Interviewer: The target is nucleoredoxin-like protein 2 from Haliotis, possibly just one domain of it: MISIAKAAGCASEGLNRYAMESDKPESTPQPPPNPFKDCWLLTKEHFNTDKYVPDRASYALVSGEEVTKERVTAVYFSASWCPPCQKFTPLLKQMYEDLRNRNAPLQVIFISFDRTKEMMKEYFLNCHGDWLAVPYDDPLREQLANKFNINAIPKLVVLRPDGEVITMRGRKDVQDKGMICFRSWQSAASLADNVSLSRTFSETRGVSVTRMDGETDE

The starting design is a 68-residue minibinder: QEEEEEEEQRRRNRSFFRYFMRRMERAAQKLASSGSSYSSAWVYNEDDDVTILPSPEELERLLAELDQ

Computed backbone of the complex, before any changes:
Amino acid sequence: MISIAKAAGCASEGLNRYAMESDKPESTPQPPPNPFKDCWLLTKEHFNTDKYVPDRASYALVSGEEVTKERVTAVYFSASWCPPCQKFTPLLKQMYEDLRNRNAPLQVIFISFDRTKEMMKEYFLNCHGDWLAVPYDDPLREQLANKFNINAIPKLVVLRPDGEVITMRGRKDVQDKGMICFRSWQSAASLADNVSLSRTFSETRGVSVTRMDGETDE
Amino acid sequence: QEEEEEEEQRRRNRSFFRYFMRRMERAAQKLASSGSSYSSAWVYNEDDDVTILPSPEELERLLAELDQ
Repeated sequence: MISIAKAAGCASEGLNRYAMESDKPESTPQPPPNPFKDCWLLTKEHFNTDKYVPDRASYALVSGEEVTKERVTAVYFSASWCPPCQKFTPLLKQMYEDLRNRNAPLQVIFISFDRTKEMMKEYFLNCHGDWLAVPYDDPLREQLANKFNINAIPKLVVLRPDGEVITMRGRKDVQDKGMICFRSWQSAASLADNVSLSRTFSETRGVSVTRMDGETDE
Repeated sequence: QEEEEEEEQRRRNRSFFRYFMRRMERAAQKLASSGSSYSSAWVYNEDDDVTILPSPEELERLLAELDQ
């Protein structure tokens, strides 16, 4: 958000010169680095590996960089002991499923506040969508909770592909608007419409279709 | 001595996540020994569809009550 332009959509040369100077590479906020660039994330299949297949456990991890590339990333701070989280997770799951069926460029990454690895595992497997999670023992959990000053959950922090924050109020967006909120996130991320989302999906939120991904021209 | 304790406390407070998780683990252990597993109730605040994580002061007060 450009603080100078809060009251004005003005493109005139009347823009505050101080704001223009703050856009210099050294004095401007650099795009934050993608926080998932150098990490490996869990899938649900990580936990479905046979007990004695260590290579399969490693095989079920995915590159954070690859899975966030060219996607909006919703970072979901949550815990199984949290009743509002238990209420919100199904809403997020439904939205994610609907968007995935439309090939929308959304990634969801769970960061657990559960007290144990086992509680996180059961919560993730039983209640979450088929998205990703930061490993329980990975310092990235603490780093992101601190970076975003998480003091209440559920919290959904929505990021551009380059890691810049689109909104800190993603939970409220989902609760208030359902999957329509993704249109705003995608626009803020400057992502091209690179999926076969029909204009119907973009215009109509009341279309009652169980599966919406069967009409692509691919 | 006192400066070292204050510095350690400041260090713990600087990383709220780490502090919170450690104190939650201790509270859960106490509740488990009493046969109760409803630990989310005392850290849960039903305000506006979120659980507001307790401040360090609130959390320490709750833990002190569990010690009795």

How does it sit?

Designer: Its second helix rests Phe17, Phe20, Met21 and Met24 on a patch around the target's Trp81 and Phe113, with Ala28 against target Arg115. Binder Ser15 and Arg18 engage target Glu142. Along a binder loop, Thr51 and Leu53 form backbone hydrogen bonds with target Ile153 and Asn151, and Asp49 forms a salt bridge with target Lys87. All structures and outcomes here are computed predictions, unverified by measurement.

Interviewer: What would you expect from A28G/V50T?

Designer: Expect weaker binding, likely. Binder Ala28 touches target Arg115, and binder Val50 lies against target Ala152 and Arg171. The variant has no reliable pose. Glycine may loosen the helix, and threonine makes a nonpolar contact more polar, but this trial cannot separate them.

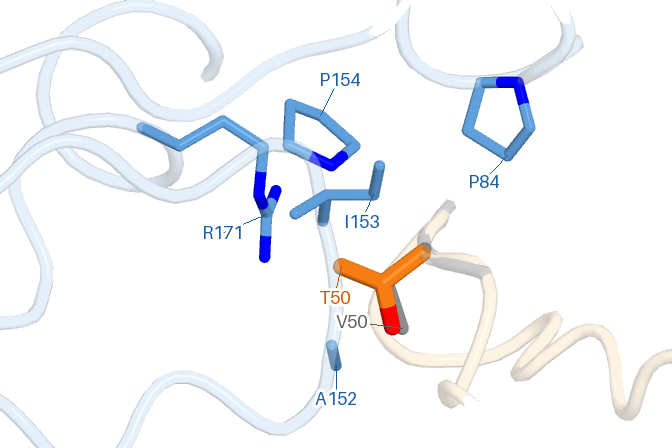
V50T near target Ala152 and Arg171, with the old side chain gray, the new one orange and target residues blue. The close-ups each come from a single predicted structure, whose polar contacts are dashed; the text counts only contacts that most of the models share.

Interviewer: Your best estimate: does R12L/Y38F strengthen, weaken or preserve binding?

Designer: Strengthens, by this estimate, and it becomes the incumbent. Binder position 12, in the first helix, makes no lasting contact either way. In the loop, Tyr38 has none, but Phe38 meets target Trp81. The pose shifts, and binder Trp42 reaches Trp81 too. Dropping the hydroxyl may favor this aromatic cluster, though Leu12 could contribute.

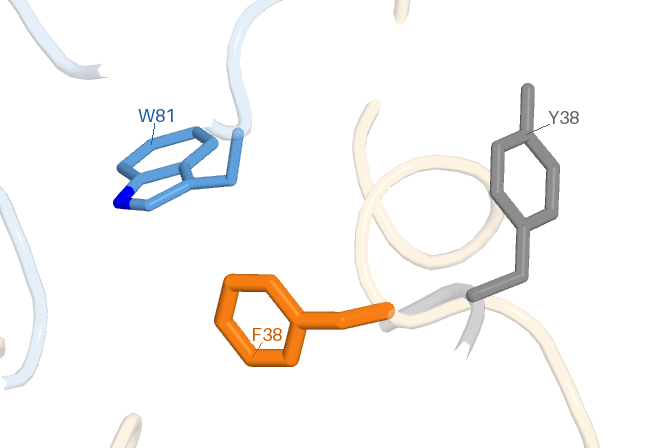
Y38F beside target Trp81.

Interviewer: I'm thinking about R14E/M21Q. Worth it?

Designer: Probably not; binding is predicted to fall sharply, with no dependable placement. Binder Arg14 has no regular partner, while Met21 lies on target Phe113. Glutamine's polar amide probably suits that ring poorly, though the charge reversal at 14 may also matter.

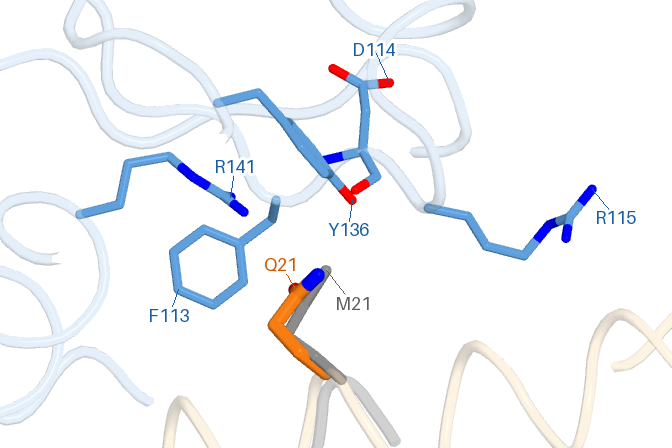
M21Q laid onto the incumbent's pose, near target Phe113 and Arg115.

Interviewer: Is binding better after F16I/L53Y, or not?

Designer: Not. It's predicted to be far worse, and the pose is uncertain. Binder Phe16 only grazes target Asn146 and Ile150. Binder Leu53 fits against target Phe113 and Asn151, where a larger tyrosine might disrupt both the packing and the backbone bond.

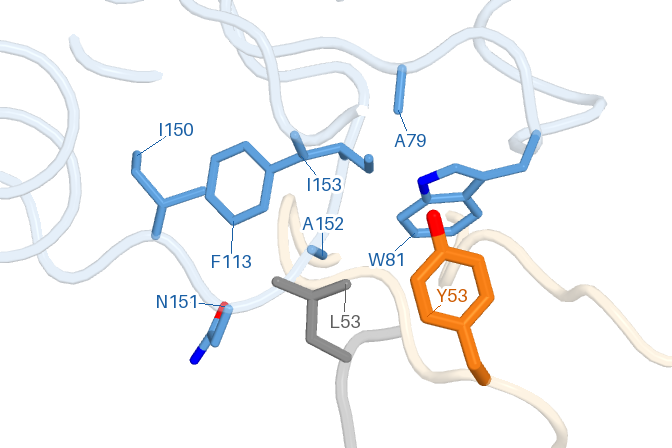
L53Y laid onto the incumbent's pose, near target Phe113 and Asn151.

Interviewer: Does Y19F/A28T help or hurt?

Designer: Hurts badly, in the prediction, leaving no trustworthy pose. Binder Tyr19 has no consistent target contact, while Ala28 meets target Arg115. Branched threonine is less comfortable in a helix than alanine, which could explain it, but Tyr19's lost hydroxyl remains a suspect.

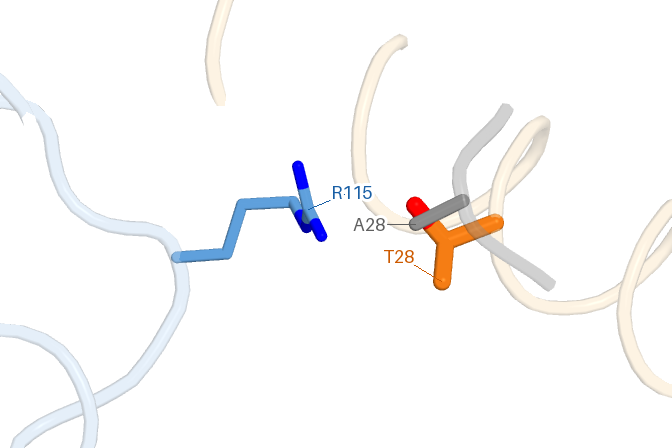
A28T beside target Arg115.

Interviewer: What would you expect if F16E/S39D were applied?

Designer: Expect weaker binding, with no clear pose. Binder Phe16 skims target Asn146 and Ile150, and binder Ser39 sits against target Pro83. Both changes put a negative charge beside uncharged residues, so either might shed water without finding a compensating partner.

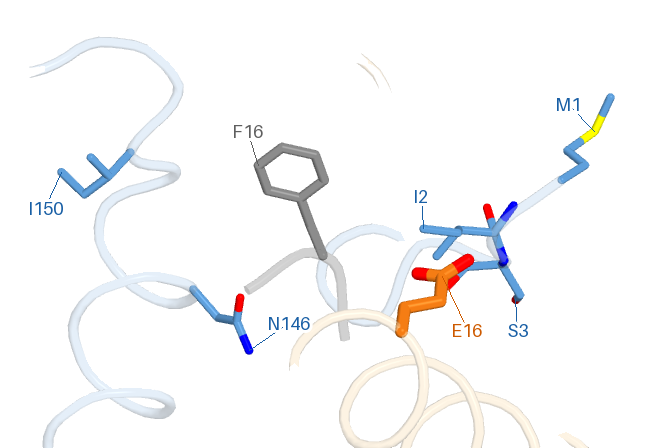
F16E laid onto the incumbent's pose, near target Asn146 and Ile150.

Interviewer: Would you estimate that S15H/M21L strengthens, weakens or preserves binding?

Designer: Weakens, by this estimate, and the placement is doubtful. Binder Ser15 hydrogen-bonds to target Glu142 and Asn146, which bulkier histidine may not manage. Leucine keeps binder position 21 hydrophobic, but may fit target Phe113 less well than flexible methionine.

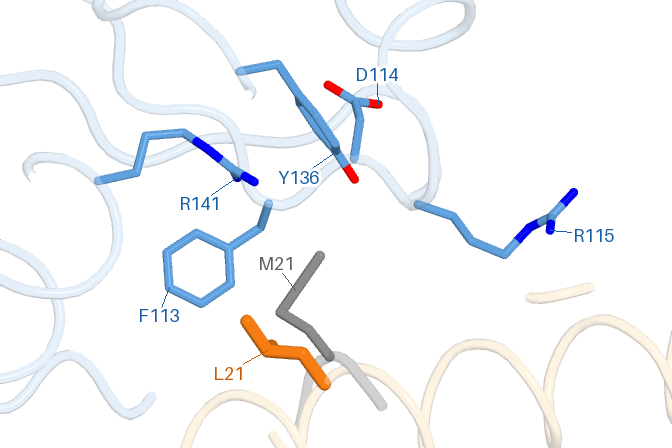
M21L laid onto the incumbent's pose, near target Phe113 and Arg115.

Interviewer: Is Q9M/T51I worth it?

Designer: Probably, yes. A gain in binding is predicted, so this is the new incumbent. Binder position 9 stays out of steady contact. In the loop, Ile51 keeps Thr51's backbone bond to target Ile153 and adds packing against target Cys82 and Pro84. Isoleucine retains threonine's branching while offering more nonpolar surface, a plausible source of the gain, although Met9 comes with it.

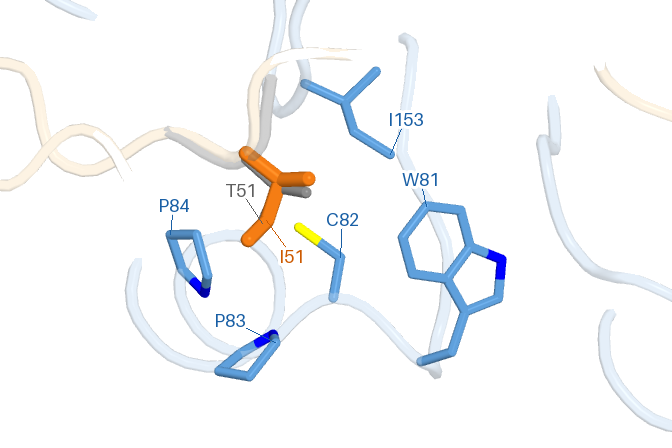
T51I among target Cys82, Pro84 and Ile153.

Interviewer: Is binding better after F17W/A28G, or not?

Designer: Not. The prediction is much worse, without a settled pose. Binder Phe17 nestles among target Phe113, Arg141, Glu142 and Ala145, its backbone bonded to target Asn146. Tryptophan may fit there less neatly, while glycine at binder position 28 removes the methyl touching target Arg115.

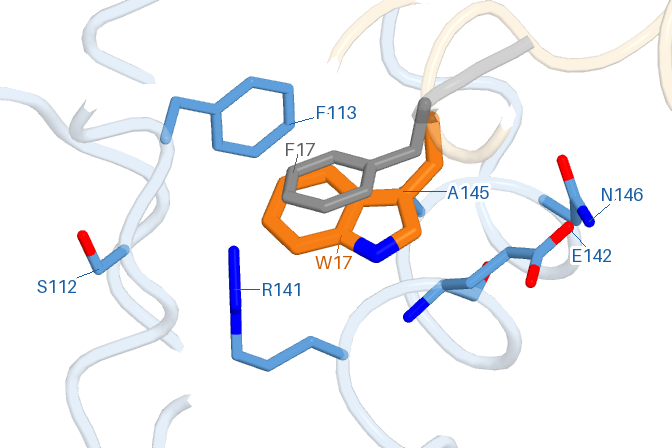
F17W among target Phe113, Arg141, Glu142 and Ala145.

Interviewer: Does F17I/V50Q help or hurt?

Designer: It's predicted to hurt greatly, and no pose is convincing. Isoleucine takes away the flat ring that binder Phe17 sets against target Phe113. Binder Val50 now lies on target Ala152, Ile153 and Pro154, a nonpolar stretch that long, polar glutamine may suit poorly. Either could be responsible.

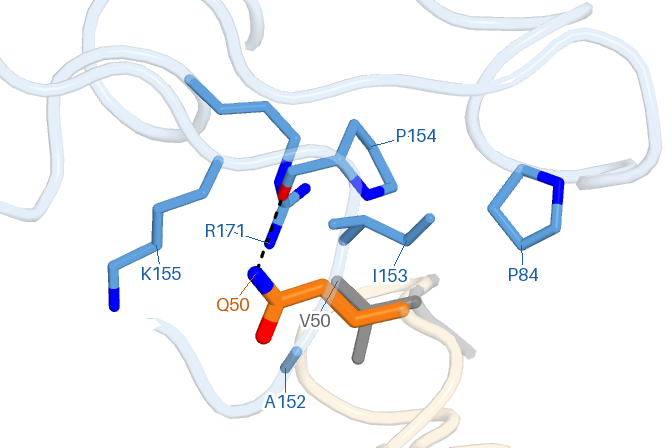
V50Q near target Ala152, Ile153 and Pro154.

Interviewer: What would you expect from A27V/S39A?

Designer: Expect stronger binding, probably, and this takes over as incumbent. Binder position 27, in the second helix, has no stable target contact before or after. In the loop, Ser39 by now just brushes target Trp81, whereas Ala39 settles against target Pro83. A methyl plausibly suits proline's ring better than a hydroxyl does, though Val27 may help indirectly.

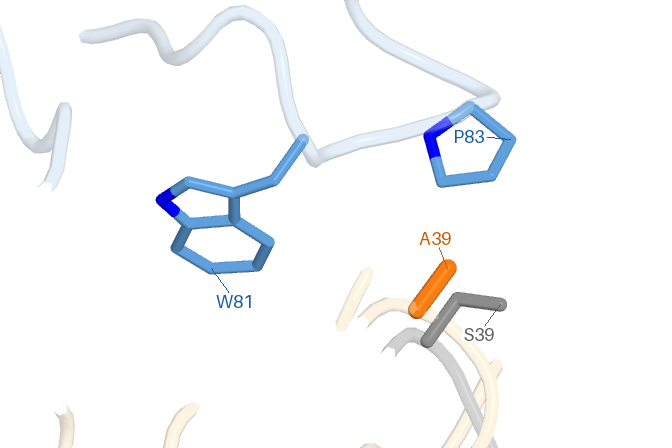
S39A beside target Trp81 and Pro83.

Interviewer: By your estimate, does E2R/V50T strengthen, weaken or preserve binding?

Designer: Roughly preserves it, by this estimate, so the incumbent stays. Binder position 2 makes no sustained contact either way. Thr50 keeps valine's contacts with target Ile153 and Pro154 but loses Ala152 and Arg171, while binder Leu53 picks up target Ile150. Threonine's similar shape seems tolerable here. That casts suspicion on A28G in the first trial, though the surrounding design differs.

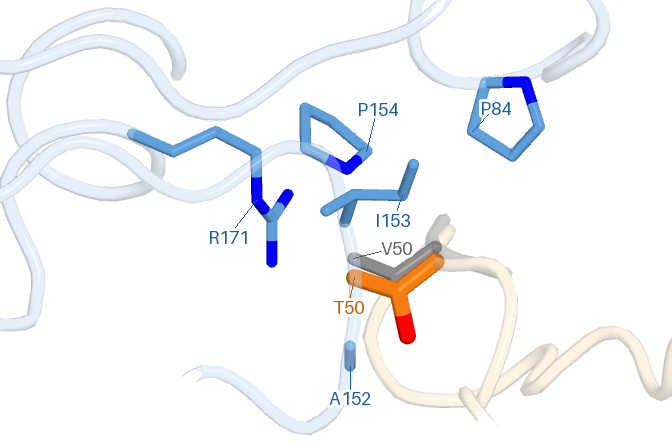
V50T near target Ile153, Pro154 and Arg171.

Interviewer: What about F17W/A28G on this incumbent? Worth it?

Designer: Probably not; a large drop in binding is predicted. This time there is a pose to read. Binder Trp17 keeps phenylalanine's packing partners but loses the backbone bond to target Asn146, and Gly28 hardly reaches target Arg115. Binder Leu53 gains target Ile150, but binder Phe20 comes off target Trp81, and binder Met21 off target Phe113. That suggests the helix sits less snugly.

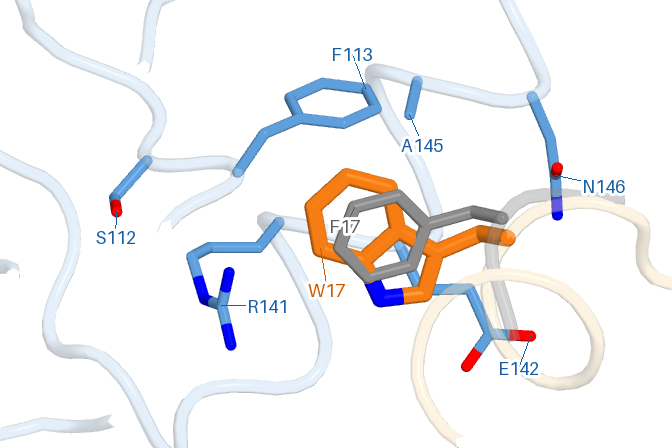
F17W near target Phe113, Glu142 and Asn146.

Interviewer: Is binding better after A28L/D49N, or not?

Designer: Not. It's modelled as far worse. Binder Leu28 still touches target Arg115, but neutral Asn49 gives up the salt bridge to target Lys87 and only skims it and its neighbors. Binder Phe38, Ala39 and Trp42 also lose their contacts with target Arg115, Pro83 and Trp81, respectively. Leucine's bulk or the missing charge could be displacing that loop.

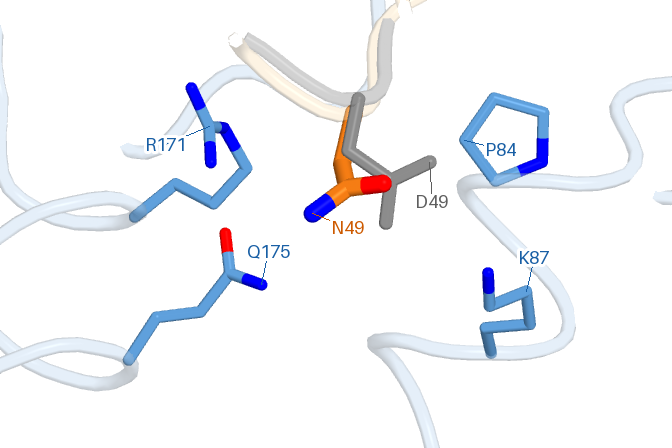
D49N near target Pro84, Lys87, Arg171 and Gln175.

Interviewer: Does F17W/E25D help or hurt?

Designer: Hurts, as predicted. Binder Trp17 again keeps the packing but lacks the backbone bond to target Asn146. Binder Asp25, though shorter than glutamate, retains the salt bridge to target Arg115. That points tentatively to tryptophan, and the steeper fall alongside A28G hints that glycine carries its own cost.

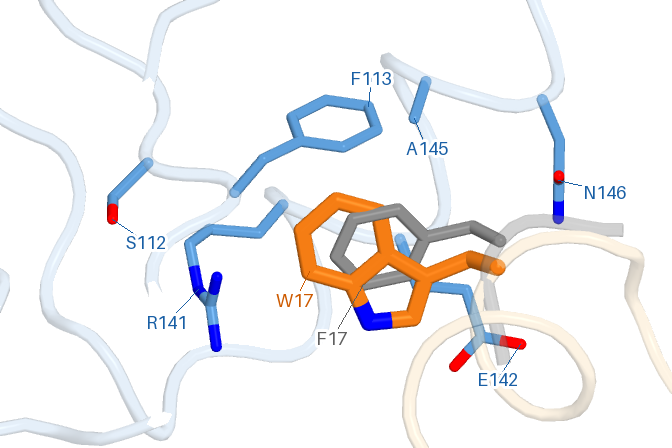
F17W beside target Phe113, Ala145 and Asn146.

Interviewer: What would you expect from F16M/L53T?

Designer: Expect much weaker binding, with the pose unresolved. Binder Phe16 touches target Asn146 and Ile150 only lightly, while Leu53 lies against target Phe113 and Asn151. Threonine may be too small and polar there, much as tyrosine may be too large. However, both Leu53 trials also replace Phe16, which may matter more than its contacts suggest.

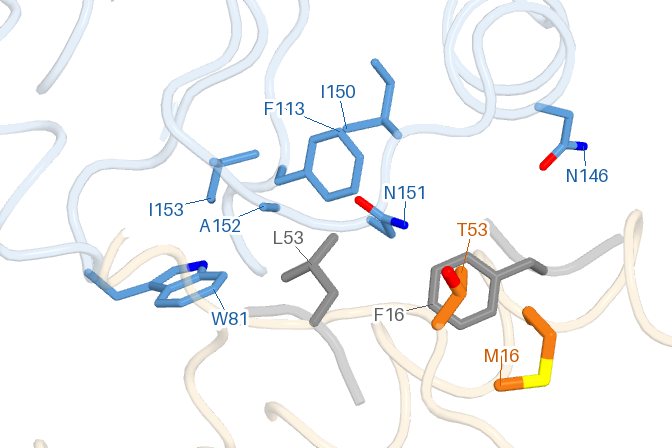
F16M/L53T laid onto the incumbent's pose, near target Phe113, Asn146, Ile150 and Asn151.

Interviewer: Which design comes out best overall?

Designer: The one carrying Q9M/R12L/A27V/Y38F/S39A/T51I, predicted to bind far better than the start, with a confidently modelled interface. Its sequence is: QEEEEEEEMRRLNRSFFRYFMRRMERVAQKLASSGSSFASAWVYNEDDDVIILPSPEELERLLAELDQ

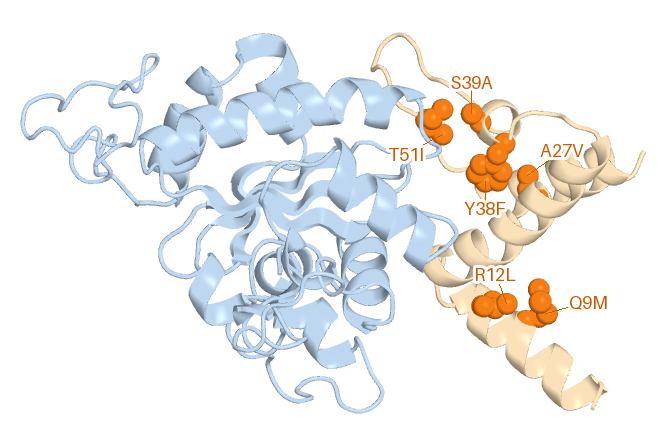
The final complex, with the target pale blue, the binder pale orange and side chains that differ from the start as orange spheres.

Interviewer: So what does this target want from a binder?

Designer: The predictions favor nonpolar cover for the target's Trp81 to Pro84 segment: from the binder, aromatic rings at 38 and 42, a small alanine at 39 and isoleucine at 51. Around target Phe113 and Trp81, they favor keeping binder Phe17, Phe20, Met21, Met24 and Leu53. Binder position 50 suits a compact, branched side chain, valine or apparently threonine.

The favored designs also keep their polar anchors: binder Ser15 and Arg18 at target Glu142, Glu25 at target Arg115, Asp49 at target Lys87, and the backbone bonds from binder positions 17, 51 and 53.

The predictions discourage resizing binder Phe17 or Leu53, replacing Phe16, Met21 or Ala28, neutralizing Asp49, and putting charges or polar amides against nonpolar patches. Every change comes paired with another, so each preference for a single position remains an inference.